Q: The target is a bacterial Hpt domain-containing protein: MDFSVPAQRLGLEIEEYIDLIELFLETSETDISGMEKAAVVSDYAALAERSHSLKGSSGNLGLNEIYEKAKQIEANARNNSLEGLDNLLLHIKQQVVAITDSVKAQA

The starting nanobody, numbered sequentially along its chain, is: QVKLQESGGGLVQPGESLTLSCAVSVRDFEDYKVGWYRQAPGKQREMVASIYRDGPFRYLDSVKGRFTVSRDNTKNTVKLQMNSLKPEDTAIYYCNAIRISPGGIAIYWGQGTQVTVSS

This is the structural model for those sequences.
Amino acid sequence: MDFSVPAQRLGLEIEEYIDLIELFLETSETDISGMEKAAVVSDYAALAERSHSLKGSSGNLGLNEIYEKAKQIEANARNNSLEGLDNLLLHIKQQVVAITDSVKAQA
Amino acid sequence: QVKLQESGGGLVQPGESLTLSCAVSVRDFEDYKVGWYRQAPGKQREMVASIYRDGPFRYLDSVKGRFTVSRDNTKNTVKLQMNSLKPEDTAIYYCNAIRISPGGIAIYWGQGTQVTVSS
Repeated sequence: MDFSVPAQRLGLEIEEYIDLIELFLETSETDISGMEKAAVVSDYAALAERSHSLKGSSGNLGLNEIYEKAKQIEANARNNSLEGLDNLLLHIKQQVVAITDSVKAQA
Repeated sequence: QVKLQESGGGLVQPGESLTLSCAVSVRDFEDYKVGWYRQAPGKQREMVASIYRDGPFRYLDSVKGRFTVSRDNTKNTVKLQMNSLKPEDTAIYYCNAIRISPGGIAIYWGQGTQVTVSS
């Protein structure tokens, strides 16, 4: 993944953007875990809150694929629905892994 | 207004130690990833050490084992203990605090404190 384009669009130095990406990886782990726990007990309010947090952080970093999937989870949760949740989370996790690998390759 | 105030820089001999401190005037300090960057003359700024919550810790390879980053969430401070200082550690050291939330990105920098290790 090329971090220079999204860094430039946000007006950030590349090292600042990578620092934010590393923070995002930590917070996304917490948000994803929280969504999984909420889904087990059908806690739609908690699911909406965790997905809202992930949507916001991914959107602020220009991580569009994560943003769109978190947005869908949030919309479904606010309608008391788990529709497509497993697949949406799988795609988010795959993107998080890809971002993690990209950060490591730049070390 | 947010303010990062570094202190503890100075001139030292090789092998000596310094402790840098940074006071960070933000709300919810515990939610920030905080740390230290440095910039030597003619060089790009580089990350030296950082800490999010109670870990993970990150360190520049050349300072591992010599530098230790820590934070105190009750005093809103981040510290860098620098041991076994070398001439190549000479730089301006900047405190940094970052946060991501649904409300946006926060990135704050201090004004820097000079560390000079005589050659």

All structures, and all verdicts on whether binding rises, falls or holds, are computed rather than measured.

What happens with arginine in place of the binder's Lys33 and Tyr52, and valine in place of Ile105?

A: This variant is predicted to bind far more weakly. Originally, Lys33 forms salt bridges with target Asp19 and Glu22, Tyr52 rests on target Leu23, Glu26 and Thr27, and Ile105 meets target Leu20 and Asn60. The variant cannot be placed reliably, so its contacts are unknown.

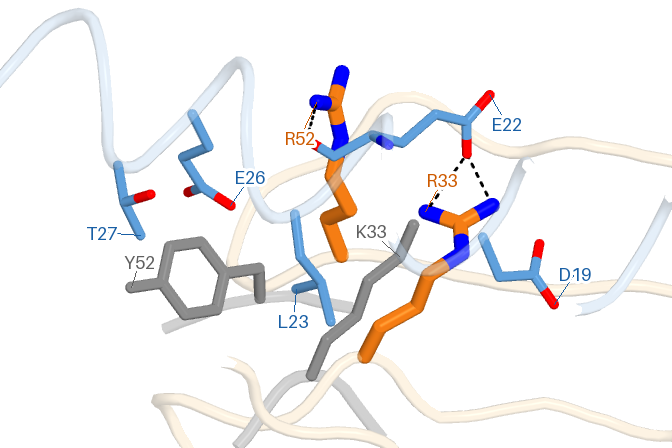
Arginine in place of Lys33 and Tyr52 near target Asp19, Glu22 and Glu26, with old side chains gray, new ones orange and target residues blue. Only one of the repeated predictions is pictured each time, with dashes for its possible hydrogen bonds; the text goes by what most predictions agree on, which may be fewer bonds.

Q: And leucine in place of Asn96, in CDR3?

A: It is predicted to be deleterious. Either residue only grazes target Asp19, so the contacts don't explain the loss.

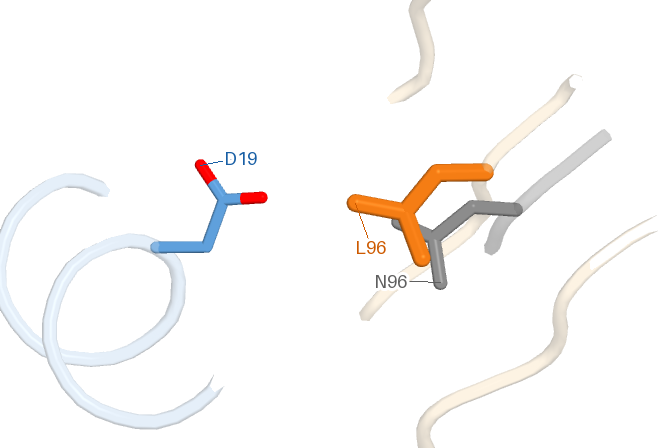
Leucine in place of Asn96, near target Asp19.

Q: What about histidine in place of Tyr52, isoleucine in place of Pro56 and methionine in place of Ile105?

A: Much weaker binding is predicted. Both original CDR2 residues lie against target Glu26, while Ile105 in CDR3 touches target Leu20. No trustworthy arrangement emerges, and no single substitution can be blamed.

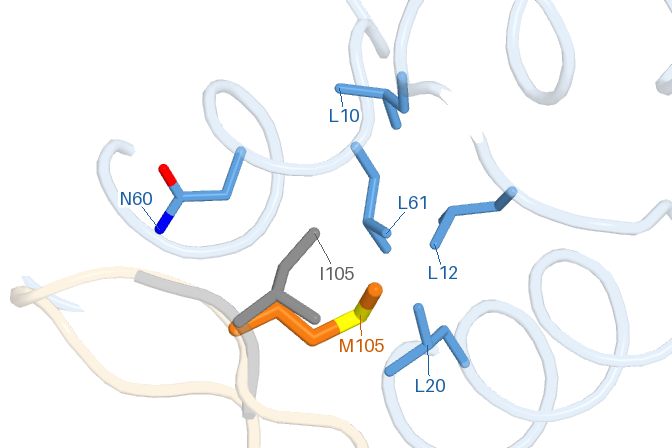
Methionine in place of Ile105, overlaid on the earlier pose near target Leu20, Asn60 and Leu61.

Q: How about arginine in place of both Ser101 and Pro102, with threonine in place of Ile107?

A: Together they are predicted to be strongly deleterious. The original CDR3 residues contact target Asn60, His52, and Leu12 with Leu20, respectively. Where their replacements sit is uncertain.

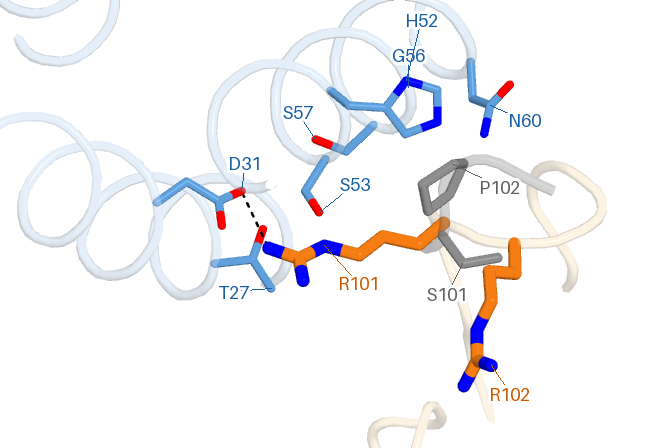
Arginine in place of Ser101 and Pro102, near target His52, Ser57 and Asn60.

Q: What does arginine in place of Lys33 do alone?

A: This variant is predicted to bind more tightly and becomes the best design so far. The CDR1 arginine keeps the salt bridges to target Asp19 and Glu22 and the contact with Leu23, and adds packing against Asp19. Binder Ile107 also reaches target Glu16. Arginine's broad, flat charged group may cover this acidic patch better.

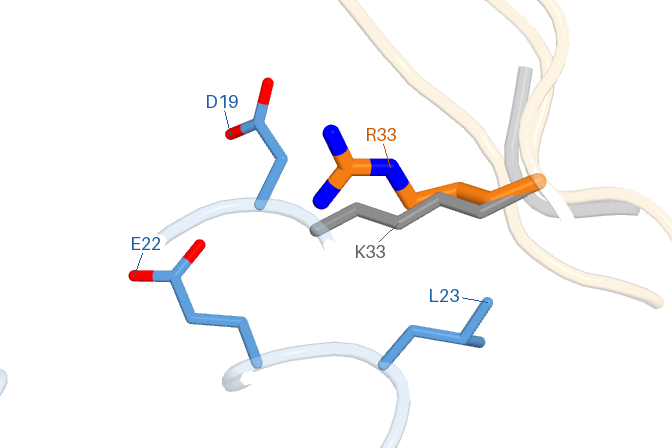
Arginine in place of Lys33, beside target Asp19, Glu22 and Leu23.

Q: Building on that, what about threonine in place of Ser101?

A: Binding is predicted to weaken. The backbone hydrogen bond to target Asn60 persists, leaving no evident cause among the contacts.

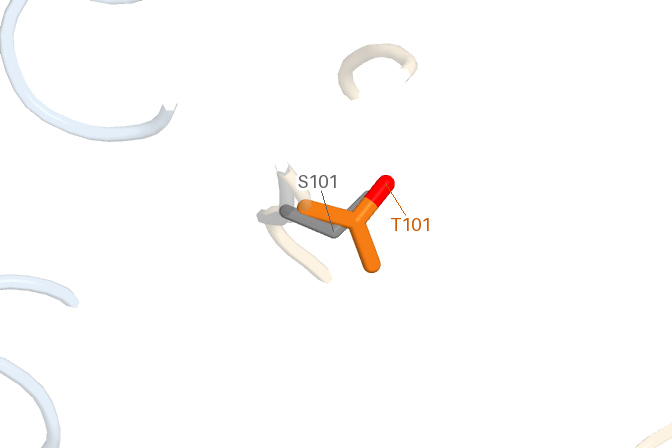
Threonine in place of Ser101, with no target residue near enough to draw.

Q: And serine in place of Arg33, phenylalanine in place of Arg58 and valine in place of Ile105?

A: That combination is predicted to bind far more weakly, with no dependable model of the complex. Both arginines form salt bridges to target Glu22, and Arg33 also to Asp19. Removing their charges plausibly hurts, though the valine may contribute.

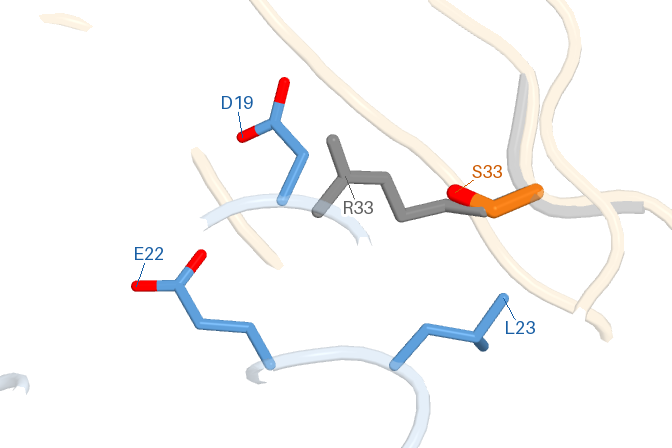
Serine in place of Arg33, overlaid on the earlier pose near target Asp19, Glu22 and Leu23.

Q: What about alanine in place of Pro102?

A: It is predicted to be beneficial, and joins Arg33 in the best design so far. Proline leans on target His52, whereas alanine sits against target Gly56 and makes a backbone hydrogen bond to Asn60. Removing proline's ring frees a backbone NH and may let the loop settle more favorably.

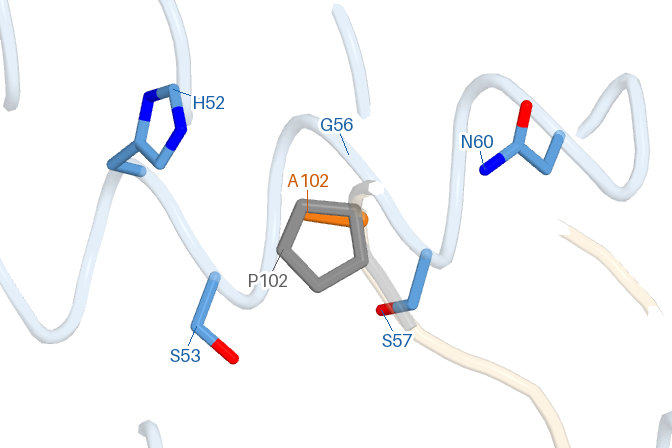
Alanine in place of Pro102, near target His52, Gly56 and Asn60.

Q: What happens with lysine back in place of Arg33?

A: The variant is predicted to bind more weakly. Both salt bridges survive, but the packing against target Asp19 goes, consistent with that contact being arginine's advantage.

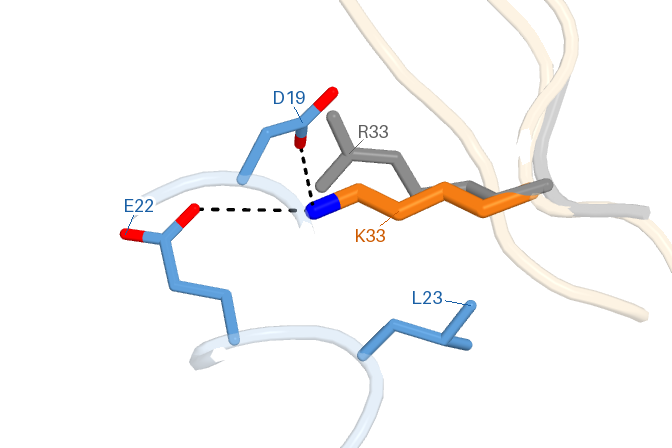
Lysine in place of Arg33, beside target Asp19, Glu22 and Leu23.

Q: And lysine in place of Pro56?

A: This is predicted to be strongly deleterious. Proline's contact with target Glu26 disappears, and lysine merely brushes Glu22. Binder Arg45 gains a salt bridge to target Glu16, and binder Ser50 and Tyr52 gain hydrogen bonds to target Asp19. However, binder Arg33, Ile98 and Ala102 lose their respective links to target Glu22, Leu23 and Asn60. Proline may hold CDR2 in a shape the wider interface depends on.

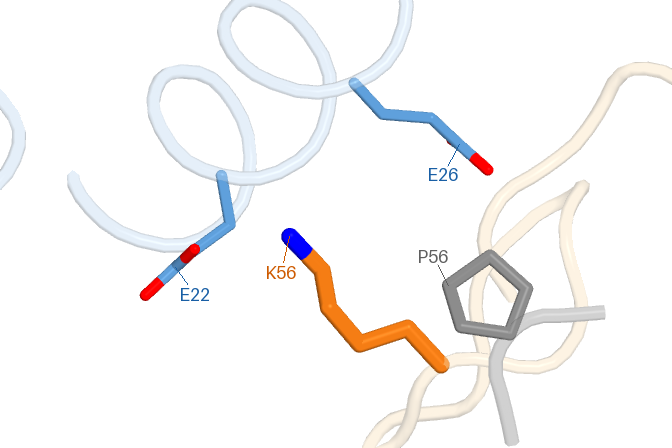
Lysine in place of Pro56, near target Glu22 and Glu26.

Q: How about valine in place of Ile100, aspartate in place of Ser101 and leucine in place of Ile107?

A: The set is predicted to be neutral and is not carried forward. Valine keeps target Leu23, Phe24, Ser57 and Leu61 and adds Leu20, while aspartate retains the backbone bond to target Asn60. Leucine keeps target Glu16 but loses Leu12 and Leu20. Gains and losses may cancel.

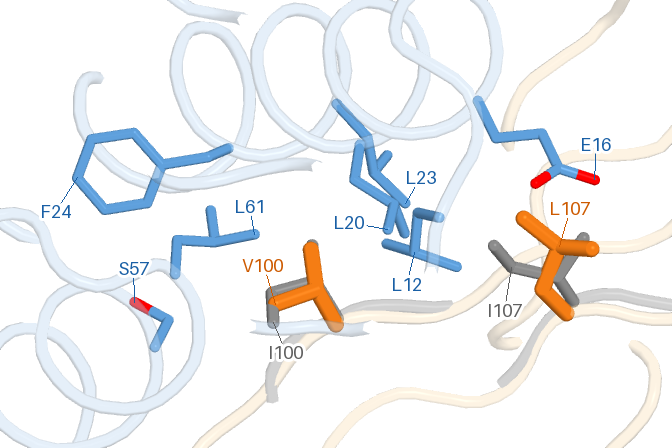
Valine in place of Ile100 and leucine in place of Ile107, near target Leu12, Glu16, Leu20 and Phe24.

Q: What about threonine in place of Ile98, glutamate in place of Arg99 and glutamine in place of Gly103?

A: Far weaker binding is predicted. Ile98 covers target Asp19, Leu20 and Leu23, but the smaller, polar threonine reaches only Leu23. The other two positions stay marginal. Despite some new contacts, binder Arg33, Ala102 and Ile107 lose their respective links to target Glu22, Asn60 and Leu12. Lost packing and added negative charge near an acidic helix could both matter.

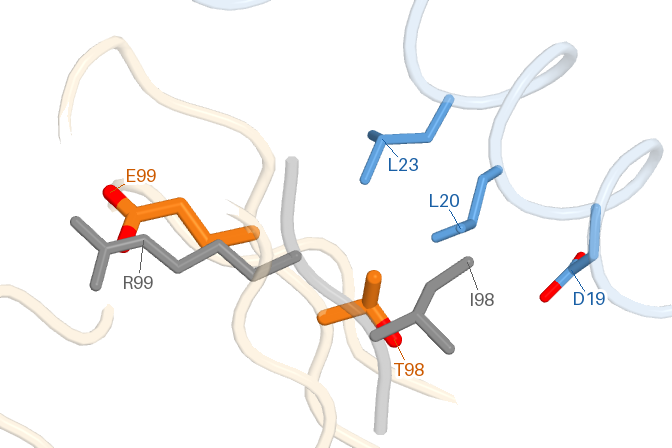
Threonine in place of Ile98 and glutamate in place of Arg99, near target Asp19, Leu20 and Leu23.

Q: And arginine in place of Ser101, by itself?

A: It is predicted to be highly deleterious. The backbone still bonds to target Asn60, so the contacts leave this unexplained.

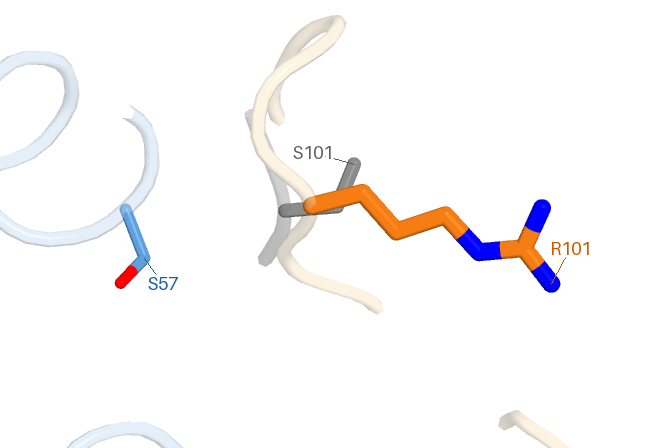
Arginine in place of Ser101, near target Ser57.

Q: What follows from tryptophan in place of Ile98, glutamine in place of Ile100 and valine in place of Ile107?

A: The variant is predicted to bind much more weakly, and its position on the target is unresolved. These isoleucines cover a hydrophobic surface comprising target Leu12, Leu20, Leu23, Phe24 and Leu61. Changing size and polarity together probably spoils that fit.

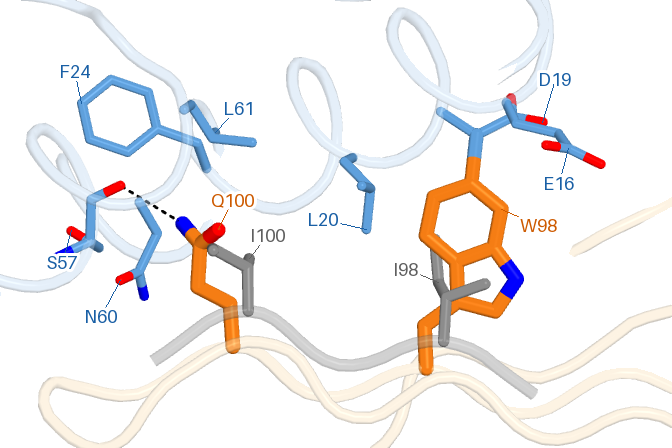
Glutamine in place of Ile100 and tryptophan in place of Ile98, near target Asp19, Leu20, Phe24 and Leu61.

Q: And aspartate in place of Tyr52, with leucine in place of both Ser101 and Ala102?

A: The predicted effect is strongly deleterious, and no reliable geometry emerges. Beforehand, Tyr52 lies on target Leu23 and Thr27, and both CDR3 backbones bond to target Asn60. Aspartate may suit the acidic helix poorly, or the leucines may crowd the loop.

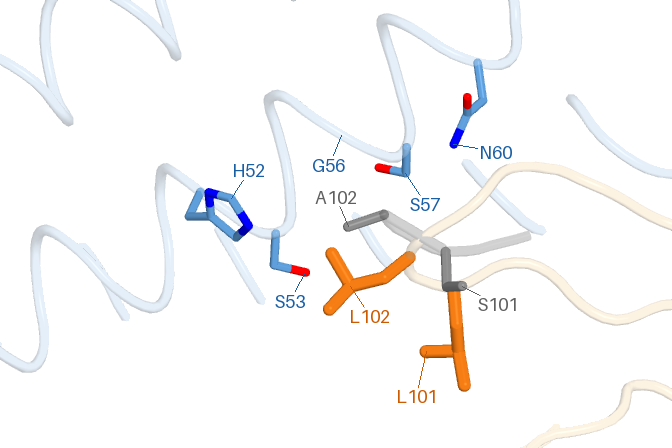
Leucine in place of Ser101 and Ala102, overlaid on the earlier pose near target His52, Gly56 and Asn60.

Q: What about lysine in place of both Arg33 and Arg58, with valine in place of Ile100?

A: This variant is predicted to bind more tightly and becomes the best design so far. Lys33 keeps its salt bridge to target Asp19 but loses the packing there and the bridge to Glu22. Lys58 preserves its own bridge to target Glu22, and Val100 adds target Leu20. Binder Phe57 now lies against target Glu22 and Glu26, while binder Pro56 leaves Glu26. Since lysine at 33 alone is unfavorable, the gain presumably comes from the other substitutions or the combination.

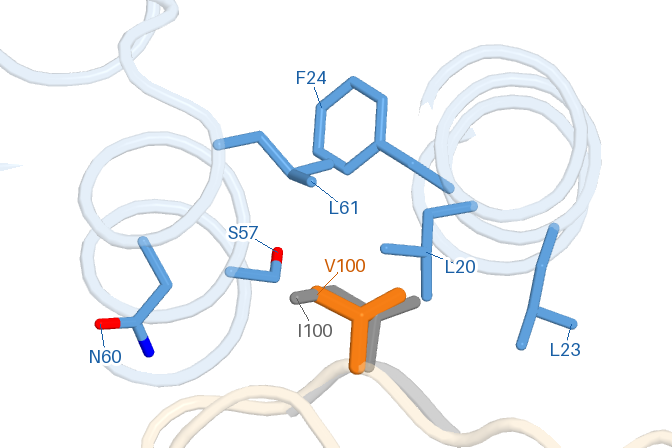
Valine in place of Ile100, among target Leu20, Leu23, Phe24 and Leu61.

Q: And leucine in place of Gly103?

A: It is predicted to be neutral, so glycine stays. Both residues only skim target Asn60. Binder Ala102 loses its bond to that residue and binder Ile105 loses target Leu61, without a clear computed cost.

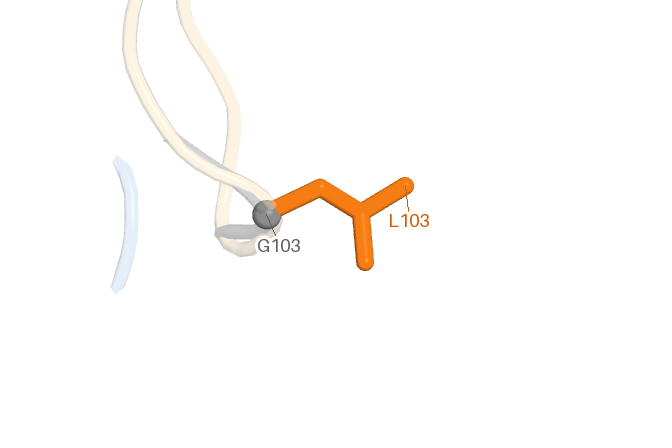
Leucine in place of Gly103, with no target residue near enough to draw.

Q: Which design is best overall?

A: It has lysine in place of Arg58, valine in place of Ile100 and alanine in place of Pro102. It is predicted to bind far more tightly than the start, with a confidently modelled interface: QVKLQESGGGLVQPGESLTLSCAVSVRDFEDYKVGWYRQAPGKQREMVASIYRDGPFKYLDSVKGRFTVSRDNTKNTVKLQMNSLKPEDTAIYYCNAIRVSAGGIAIYWGQGTQVTVSS

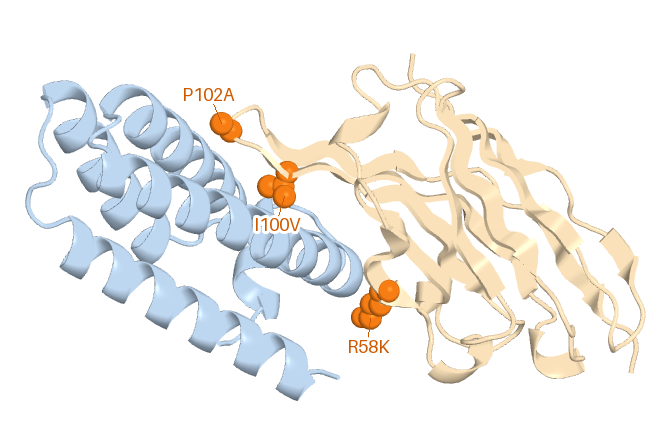
The final complex, with the target pale blue, the binder pale orange and side chains that differ from the start as orange spheres.

Q: What does this target want from a binder?

A: The predictions favor positive side chains at binder positions 33 and 58, facing target Asp19 and Glu22. Arginine is preferred at 33 as a lone substitution, though the best combination uses lysine. Framework Tyr37, Arg45 and Trp109 add polar contacts along the same acidic helix, but are never varied.

They also favor aliphatic side chains at binder 98, 100, 105 and 107 over the hydrophobic surface around target Leu20, with binder Tyr52 and Phe57 supplying aromatic packing. Small residues, serine at 101 and alanine at 102, suit the stretch whose backbone meets target Asn60.

The substitutions to avoid are lysine at 56, leucine at 96, and threonine or arginine at 101. Removing the positive charges, replacing Tyr52 or making 98 or 100 polar also looks unfavorable, though that evidence comes only from combined substitutions.